# Mutating a minibinder against a V-set domain protein

An arginine on a helix near the target's amino terminus gives this site a curious feature: a positive charge at the head of a leucine-rich stretch. Beyond it lie strands and loops that mix aromatic rings with acidic side chains. The target is V-set domain-containing T-cell activation inhibitor 1-like isoform X1, from Ovalentaria incertae sedis, and the binder is a 63-residue minibinder with two helices.

Target sequence: MEHLDRVWLLLLCSLNSVVCQLHVEGHVNEEVVLPCVYTEGDSSSNVFWRDKDNLFVLDIIGGVEQTQTQNERFRGRVSSFPAEYHKGNFSITMKDLTMEDSGPYECHIPDDFQRDITLTVNAPRVVPTPPPSPAGGAAVTHPSTWLCSLLLCLCSSAV

Starting binder: SLLELLYRKVARKFDRYASLYPILKRNSGSPKVRAMAERVRERMIEMAIAMLLLEEMMRRARQ

Predicted starting complex, target first:
Amino acid sequence: MEHLDRVWLLLLCSLNSVVCQLHVEGHVNEEVVLPCVYTEGDSSSNVFWRDKDNLFVLDIIGGVEQTQTQNERFRGRVSSFPAEYHKGNFSITMKDLTMEDSGPYECHIPDDFQRDITLTVNAPRVVPTPPPSPAGGAAVTHPSTWLCSLLLCLCSSAV
Amino acid sequence: SLLELLYRKVARKFDRYASLYPILKRNSGSPKVRAMAERVRERMIEMAIAMLLLEEMMRRARQ
């Protein structure tokens, strides 16, 4: 009986997680930050970054980056901010972007916290006439992500 | 269909947890890591149950 209730909660939360994604934009050969901030996290958190194919992007176990298990695609291109872990900041940088880097990424603390990010990598910038401050950065839709996080993603602490 | 969408989402989450379990067991010197490994195992059991239920529901919907 208790397991069936938990199973139905899992199914409901699985539907809601589709709407709680953060969108990040980058360009080929440039660098981006994939944000992951969890205020309840700290230097003892165990954090697992995965890509669309469940490839190992970066593991952080007990405040130590684990490069031994990192997939070859990401070696040398991905880093985090160890000085920030105590604040719950587990964001990563990814440099030397290619079009193949586009897709969903996941920052995951099992049974505690999950942040889903969709990265879109566009063709290299054309630089004799850059657009004025790309308002597209402001269109990263953080406000709608906030509402989604507050109302629908509360289940993620249980799943 | 909605049932197929749910099944794929649960299966993907199950696969992610299954890949984490051995990593957590290898690092189980910490009580926090050991507790996390046990919760991961419990969630995987729940996901397996959910997948079996969804499979049966999809089978009945095709009748």
């Amino acid at each position: 009986m208790e397991h069936l209730d938990r199973v139905w909660l899992l199914l409901l939360c699985s539907l809601n997680s589709v709407v709680c994604q953060l969108h990040v934009e980058g360009h080929v050969n440039e660098e981006v930050v994939l944000p992951c901030v969890y205020t309840e996290g700290d230097s003892s958190s165990n954090v697992f970054w995965r890509d669309k194919d469940n490839l190992f992007v970066l593991d952080i176990i007990g405040g130590v980056e684990q490069t031994q298990t990192q997939n070859e695609r990401f070696r040398g291109r991905v880093s985090s901010f160890p000085a920030e872990y105590h604040k719950g900041n587990f964001s990563i940088t990814m440099k030397d972007l290619t079009m193949e880097d586009s897709g969903p990424y996941e920052c995951h603390i099992p049974d505690d916290f999950q942040r889903d990010i969709t990265l879109t990598v566009n063709a290299p910038r054309v630089v004799p006439t850059p657009p004025p401050s790309p308002a597209g950065g402001a269109a990263v839709t953080h406000p709608s992500t906030w509402l989604c996080s507050l109302l629908l993603c509360l289940c993620s602490s249980a799943v | 269909s909605l049932l197929e969408l749910l099944y794929r989402k649960v299966a993907r989450k199950f696969d992610r947890y299954a890949s984490l379990y051995p990593i957590l067991k290898r690092n189980s010197g910490s009580p926090k890591v050991r507790a996390m490994a046990e919760r991961v195992r419990e969630r995987m059991i729940e996901m397996a149950i959910a997948m079996l239920l969804l499979e049966e529901m999809m089978r009945r919907a095709r009748q």

All structures here are computed, and each outcome comes from comparing modelled interfaces, with nothing measured. Every design is made from the best one so far, called the template, and judged against it. Mutated residues always belong to the binder.

## Tyrosine in place of Arg43

Arg43, on the second helix, forms a salt bridge with target Asp111 but also lies against the like-charged target Arg6. Is a neutral ring a better neighbour?

Prediction: The design comes out behind, with no reliable placement on the target. The salt bridge is probably worth more than any relief from repulsion.

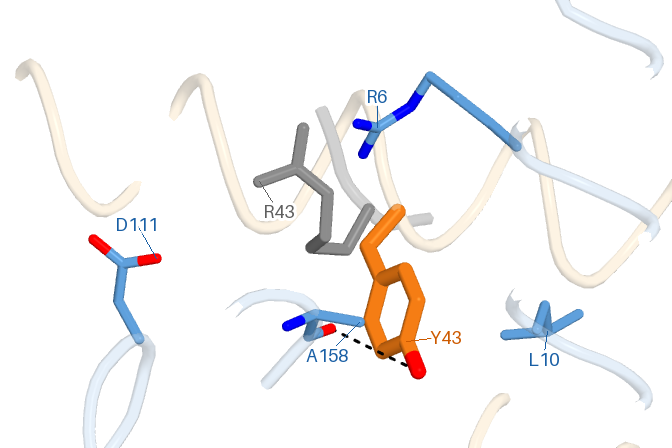
Tyrosine in place of Arg43 near target Arg6 and Asp111, with the old side chain gray, the new one orange and target residues blue. Throughout, dashed lines are the polar contacts of just the one model drawn; the discussion ignores those that don't recur across predictions.

## Asparagine in place of Met36

Met36, on the same helix, packs against target Asn46 and Pro110. What happens with a shorter, polar side chain?

Prediction: This design falls behind, and its docking is uncertain. Asparagine likely lacks the reach and nonpolar surface to cover the proline.

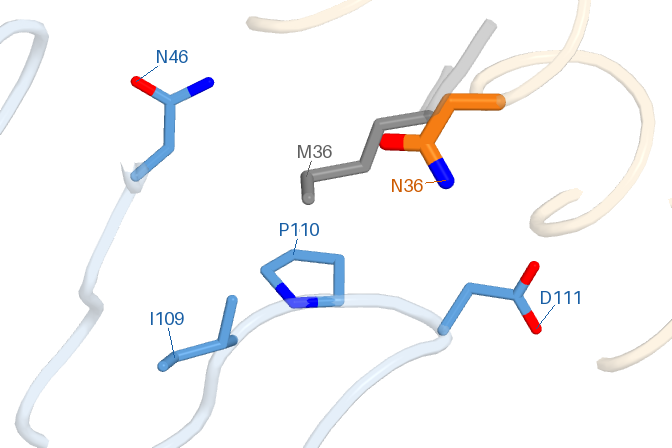
Asparagine in place of Met36, with target Asn46 and Pro110.

## Methionine in place of Ile23

Ile23, on the first helix, rests on target Phe56. Does a longer, flexible chain change matters?

Prediction: The two come out about level, so the template stays. Methionine touches target Phe48 as well, but binder Leu24 loses that ring and binder Asn27 leaves target Ile61. Gains and losses may cancel.

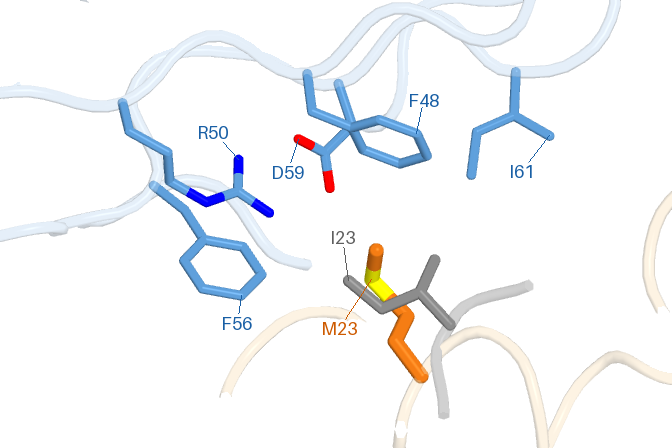
Methionine in place of Ile23, among target Phe48, Phe56 and Ile61.

## Glutamine in place of Glu46

Glu46, on the second helix, packs against target Arg6 and forms a salt bridge with it. Can an amide of similar shape do the job?

Prediction: Glutamine comes out behind, and the complex cannot be modelled with confidence. Since shape barely changes, the missing charge is the likely cause.

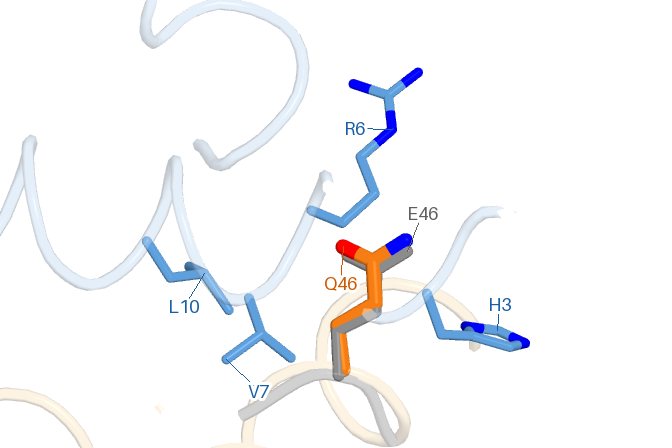
Glutamine in place of Glu46, beside target His3 and Arg6.

## Lysine in place of Arg39, leucine in place of Ala50

On the second helix, Arg39 pairs with target Asp111, while Ala50 only grazes target Val7, Leu10 and Leu11. How do a different cation and a larger hydrophobe fare together?

Prediction: The pair lands behind the template, without a dependable binding arrangement. Lysine may pair less well, or leucine may crowd the target helix; this design cannot tell them apart.

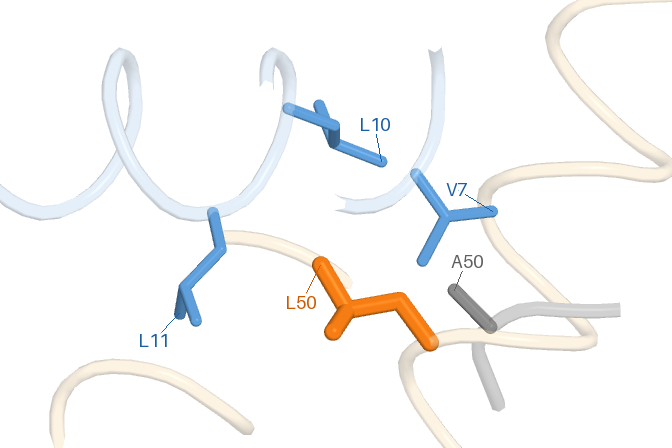
Leucine in place of Ala50, facing target Val7, Leu10 and Leu11.

## Glutamate in place of Leu54

Leu54, late in the second helix, packs on target Leu11. What does a charge do here?

Prediction: It puts the design behind and leaves its position on the target in doubt. A carboxylate probably pays for shedding water beside a leucine that offers it no partner.

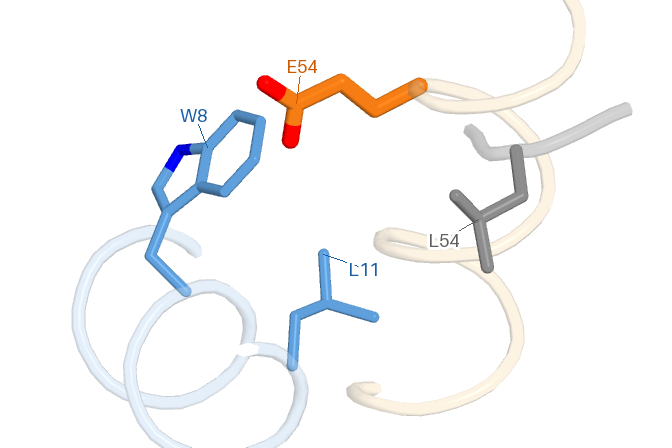
Glutamate in place of Leu54, laid onto the earlier design's pose near target Trp8 and Leu11.

## Valine in place of Leu20, tyrosine in place of Ile23

Leu20, on the first helix, touches target Phe48 and Pro110, and Ile23 touches target Phe56. What if one shrinks while the other grows?

Prediction: The design draws roughly even and is not carried forward. Val20 keeps Phe48 but loses Pro110, and Tyr23 trades Phe56 for target Ile61. Binder Ser19 gains a hydrogen bond to target Arg50, perhaps offsetting packing lost nearby.

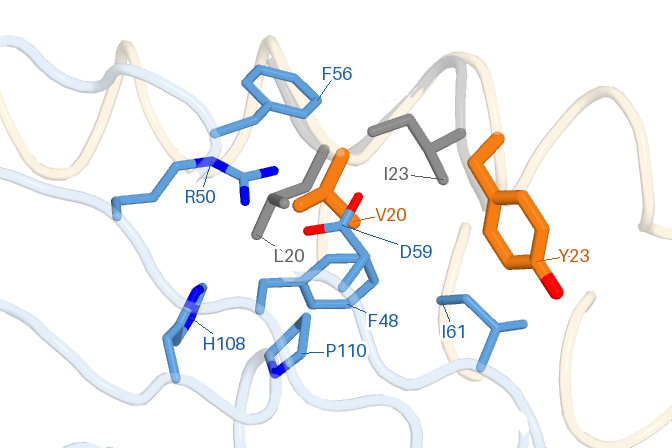
Valine in place of Leu20 and tyrosine in place of Ile23, with target Phe48, Phe56, Ile61 and Pro110.

## Valine in place of Ile23

The template still has Ile23 against target Phe56. How much can removing one methyl group matter?

Prediction: Valine comes out far ahead, and this design becomes the template. Val23 packs against target Phe48, Phe56, Asp59, Ile61 and Thr69, while binder Ser19 hydrogen-bonds to target Arg50. A smaller residue touching more of the target suggests that the helix can now settle closer.

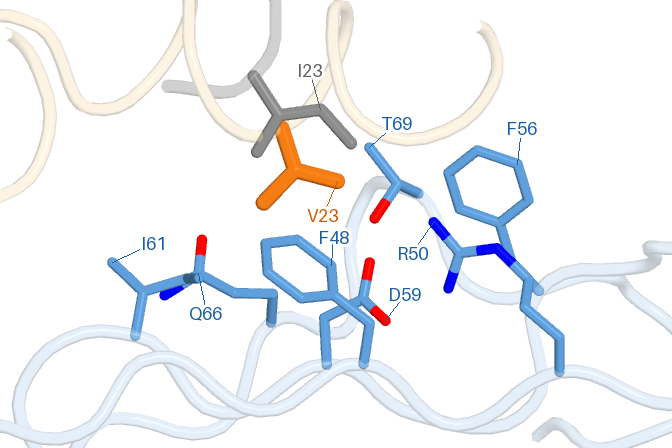
Valine in place of Ile23, among target Phe48, Phe56, Asp59, Ile61 and Thr69.

## Proline in place of Asp15

Asp15, midway along the first helix, hydrogen-bonds through its backbone to target Asn54. Does the side chain matter when the backbone makes the contact?

Prediction: The design drops far behind, with no trustworthy fit to the target. Proline lacks a backbone amide hydrogen and tends to kink helices, so it probably disturbs this whole binding face.

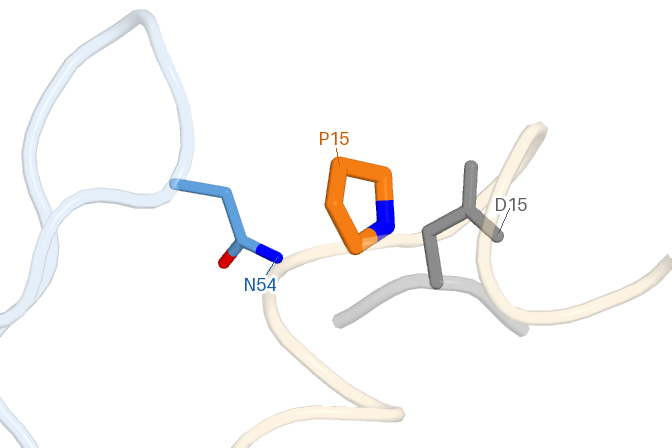
Proline in place of Asp15, laid onto the earlier design's pose beside target Asn54.

## Asparagine in place of Val33

Val33, early in the second helix, barely reaches target Asn46 and Ile61. How does a polar group suit this spot?

Prediction: This design moves ahead and is the new template. Asn33 hydrogen-bonds to target Asn46. Matching amide to amide seems to outweigh the loss of some distant packing on target Ser14 and Leu15.

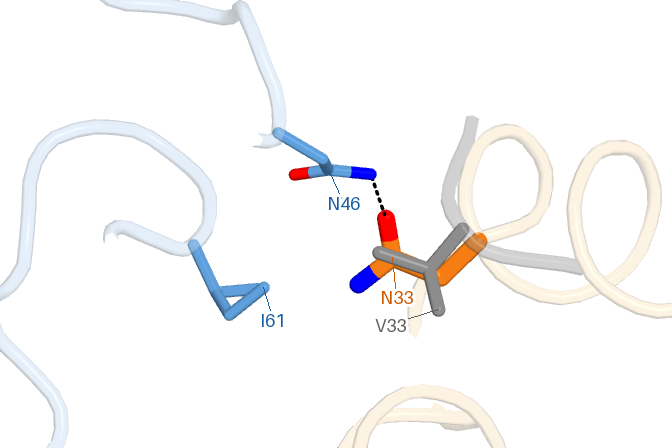
Asparagine in place of Val33, with target Asn46 and Ile61.

## Glutamate in place of Arg43

Arg43 still bridges to target Asp111 while lying close to target Arg6. What follows from reversing its charge?

Prediction: The reversal comes out far behind, and no convincing complex emerges. Glutamate could attract Arg6, but it would repel Asp111. As with tyrosine, the result suggests that the aspartate is the partner that counts.

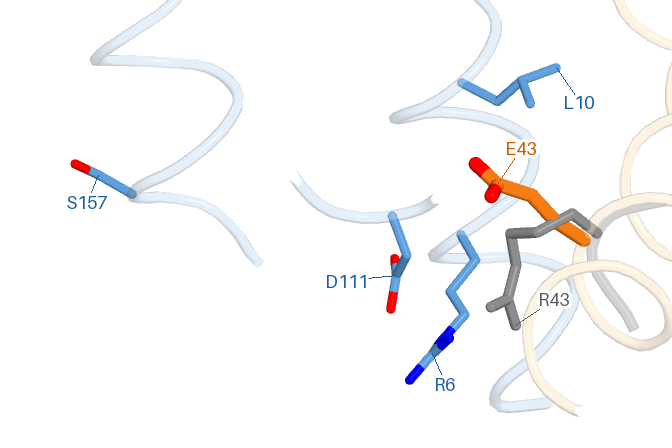
Glutamate in place of Arg43, near target Arg6 and Asp111.

## Tyrosine in place of Glu46

Glu46 now hydrogen-bonds to target His3 besides pairing with target Arg6. Can an aromatic ring serve the same partners?

Prediction: Tyrosine ends up far behind. It keeps a hydrogen bond to His3 and packs on both residues, but the salt bridge is gone, and binder Leu20 loses target Pro110. Together with glutamine, this points to a need for negative charge.

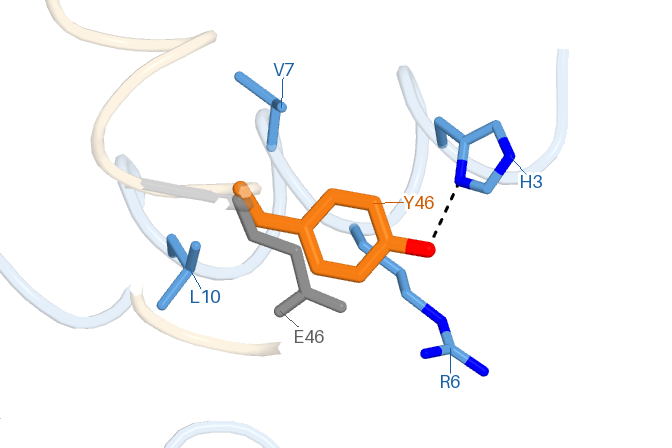
Tyrosine in place of Glu46, with target His3 and Arg6.

## Serine in place of Arg12, asparagine in place of Leu54

Arg12, on the first helix, hydrogen-bonds to the backbone of target Lys52, and Leu54 packs on target Leu11. What do small polar residues make of these positions?

Prediction: Together they come out behind. Neither holds a steady contact with the target, and binder Leu6 slips off target Leu15. Serine is probably too short and asparagine poorly matched to leucine, but their separate costs are unknown.

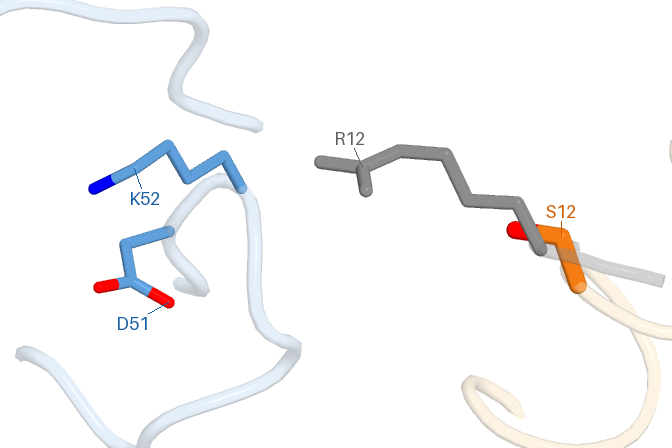
Serine in place of Arg12, near target Asp51 and Lys52.

## Tyrosine in place of Leu20, phenylalanine in place of Asn27

Along the first helix, Leu20 packs on target Phe48 and Pro110, and Asn27 on target Ile61. How does the interface take two aromatic rings?

Prediction: The pair comes out ahead, and both mutations enter the template. Tyr20 keeps the old partners, adds target Arg50 and His108, and hydrogen-bonds to the histidine. Phe27 spans target Ile61 and Gln66. The rings plausibly cover more of the target's surface, though neither can be credited alone.

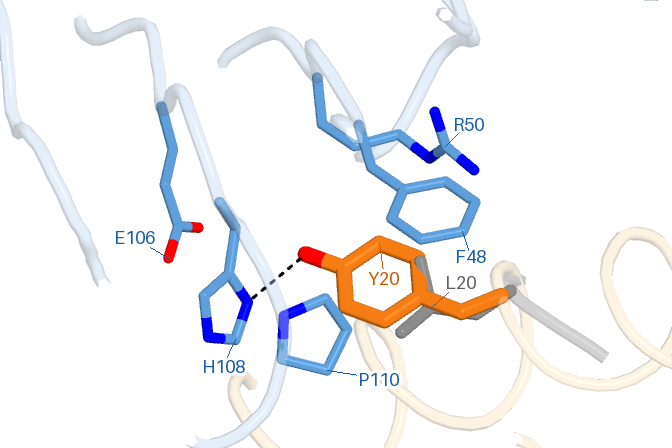
Tyrosine in place of Leu20, among target Phe48, Arg50, His108 and Pro110.

## Isoleucine in place of Val10, methionine in place of Arg16

On the first helix, Val10 touches target Leu10. Arg16 packs on target Arg50, hydrogen-bonds to target Asn54 and the Asp51 backbone, and forms a salt bridge with target Glu106. Where does a more hydrophobic pair land?

Prediction: It lands behind. Ile10 keeps the same partner, while Met16 packs on Arg50, Asn54 and Glu106 without the polar bonds. Their loss is the likelier explanation, although the mutations are not tested separately.

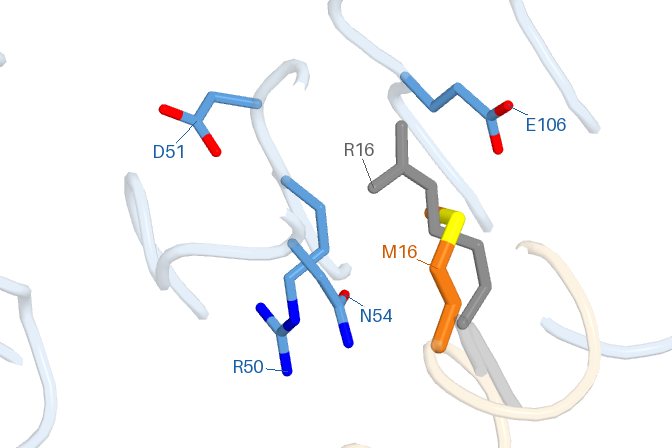
Methionine in place of Arg16, with target Arg50, Asp51, Asn54 and Glu106.

## Methionine in place of Leu6, alanine in place of Leu54

Both leucines face the target's helix, Leu6 on its Ser14 and Leu15, and Leu54 on its Leu11. What comes of lengthening one and trimming the other?

Prediction: Little separates this design from the template, which stays. Ala54 hardly touches Leu11, but Met6 now packs on it along with Leu15. Methionine may be covering what alanine leaves open.

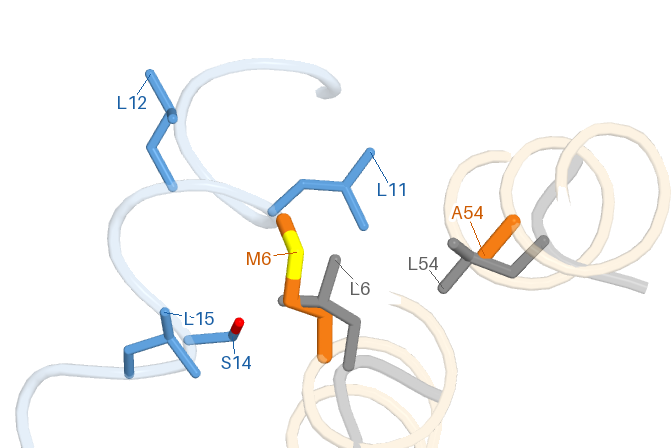
Methionine in place of Leu6 and alanine in place of Leu54, along target Leu11, Ser14 and Leu15.

## Isoleucine in place of Leu53, phenylalanine in place of Leu54

Leu53 only brushes target Val7, and its neighbour Leu54 packs on target Leu11. Does the shape of these hydrophobes matter?

Prediction: The result is close to a tie, and the template is unchanged. Ile53 grazes target Leu4, and Phe54 packs on Val7, which binder Ile49 no longer does. This patch seems to accept several nonpolar arrangements.

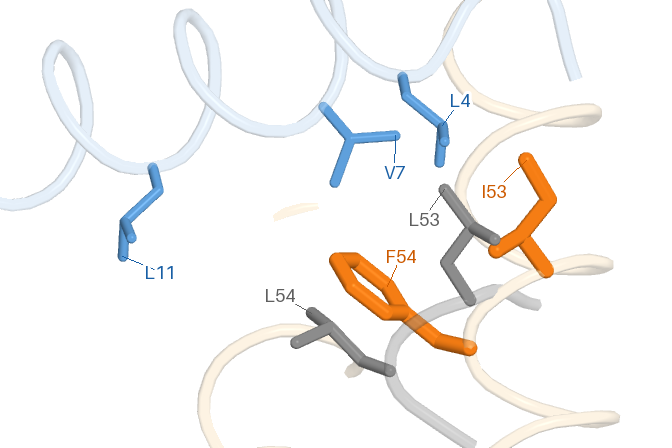
Isoleucine in place of Leu53 and phenylalanine in place of Leu54, near target Leu4, Val7 and Leu11.

## Tyrosines in place of Asn33 and Arg39

Asn33 hydrogen-bonds to target Asn46, and Arg39 forms a salt bridge with target Asp111. How do rings compare at these positions?

Prediction: They come out far behind. Tyr33 packs on Asn46 and target Ile61, and Tyr39 on Asp111, but both polar bonds vanish. Binder Leu24 and Met36 also leave Asn46, and binder Lys32 loses its hydrogen bond to target Ser44. Bulk and lost polar pairing may both contribute, and either mutation could be responsible.

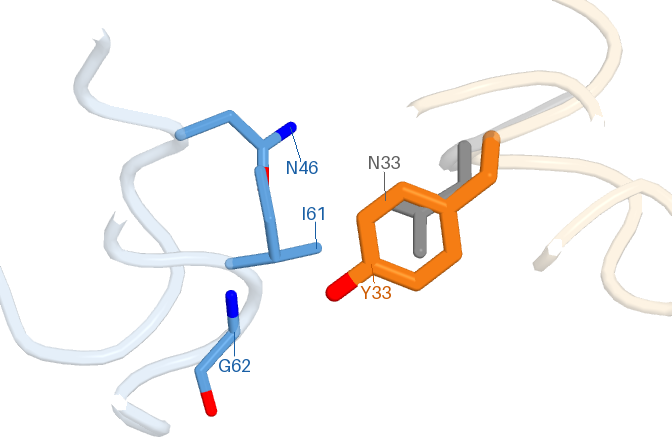
Tyrosine in place of Asn33, beside target Asn46 and Ile61.

## Leucine in place of Tyr17, serine in place of Val23

On the first helix, Tyr17 packs on target His108, and Val23 on target Phe48, Phe56 and Ile61. What happens when both get smaller?

Prediction: The design comes out about level and is not adopted. Leu17 scarcely reaches His108, while Ser23 packs on Ile61 and hydrogen-bonds to target Asp59. Binder Tyr20 gains a hydrogen bond to target Glu106. New polar bonds may compensate for lost packing, and small size may matter more than hydrophobicity at position 23.

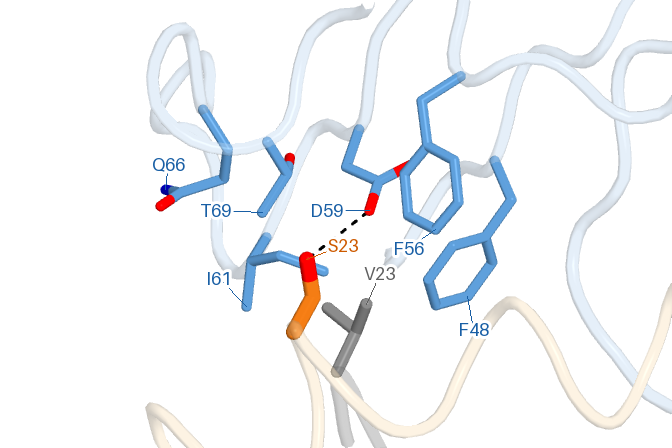
Serine in place of Val23, among target Phe48, Phe56, Asp59 and Ile61.

## The resulting binder

The best design overall carries tyrosine in place of Leu20, valine in place of Ile23, phenylalanine in place of Asn27 and asparagine in place of Val33. It comes out far ahead of the start in the prediction, with a confidently modelled interface.

Final binder: SLLELLYRKVARKFDRYASYYPVLKRFSGSPKNRAMAERVRERMIEMAIAMLLLEEMMRRARQ

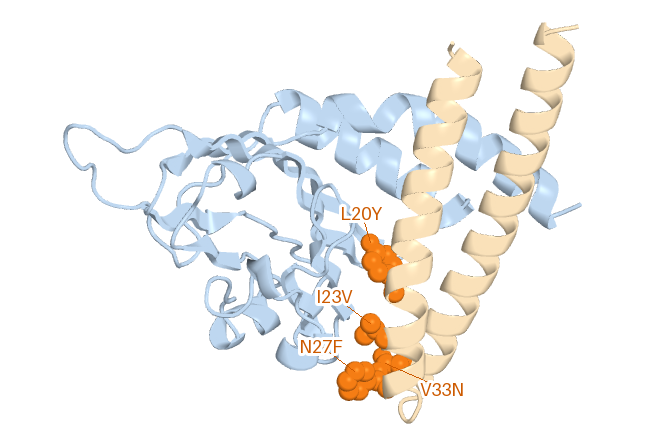
The whole final complex, with the target pale blue, the binder pale orange and the side chains that differ from the start as orange spheres.

## What does this target want from a binder?

On the target's strands, the predictions favor a small residue at binder position 23, with valine the clearest case, against target Phe48, Phe56 and Ile61. They favor Tyr20 and Phe27 on either side of it, supported as a pair. Around target Asn46, they favor an amide at binder position 33 and the long, nonpolar Met36, which also reaches target Pro110.

Among the charges, they favor binder Arg43 facing target Asp111 and binder Glu46 facing target Arg6. Binder Arg16, with target Glu106, and binder Arg39, with Asp111, also look worth keeping, though the evidence comes only from paired mutations.

Along the target's leucine-rich helix, they favor nonpolar residues at binder positions 6, 10 and 54, with some freedom of shape. The things to avoid are a charge at position 54, proline within the first helix, and trading a salt bridge for packing alone.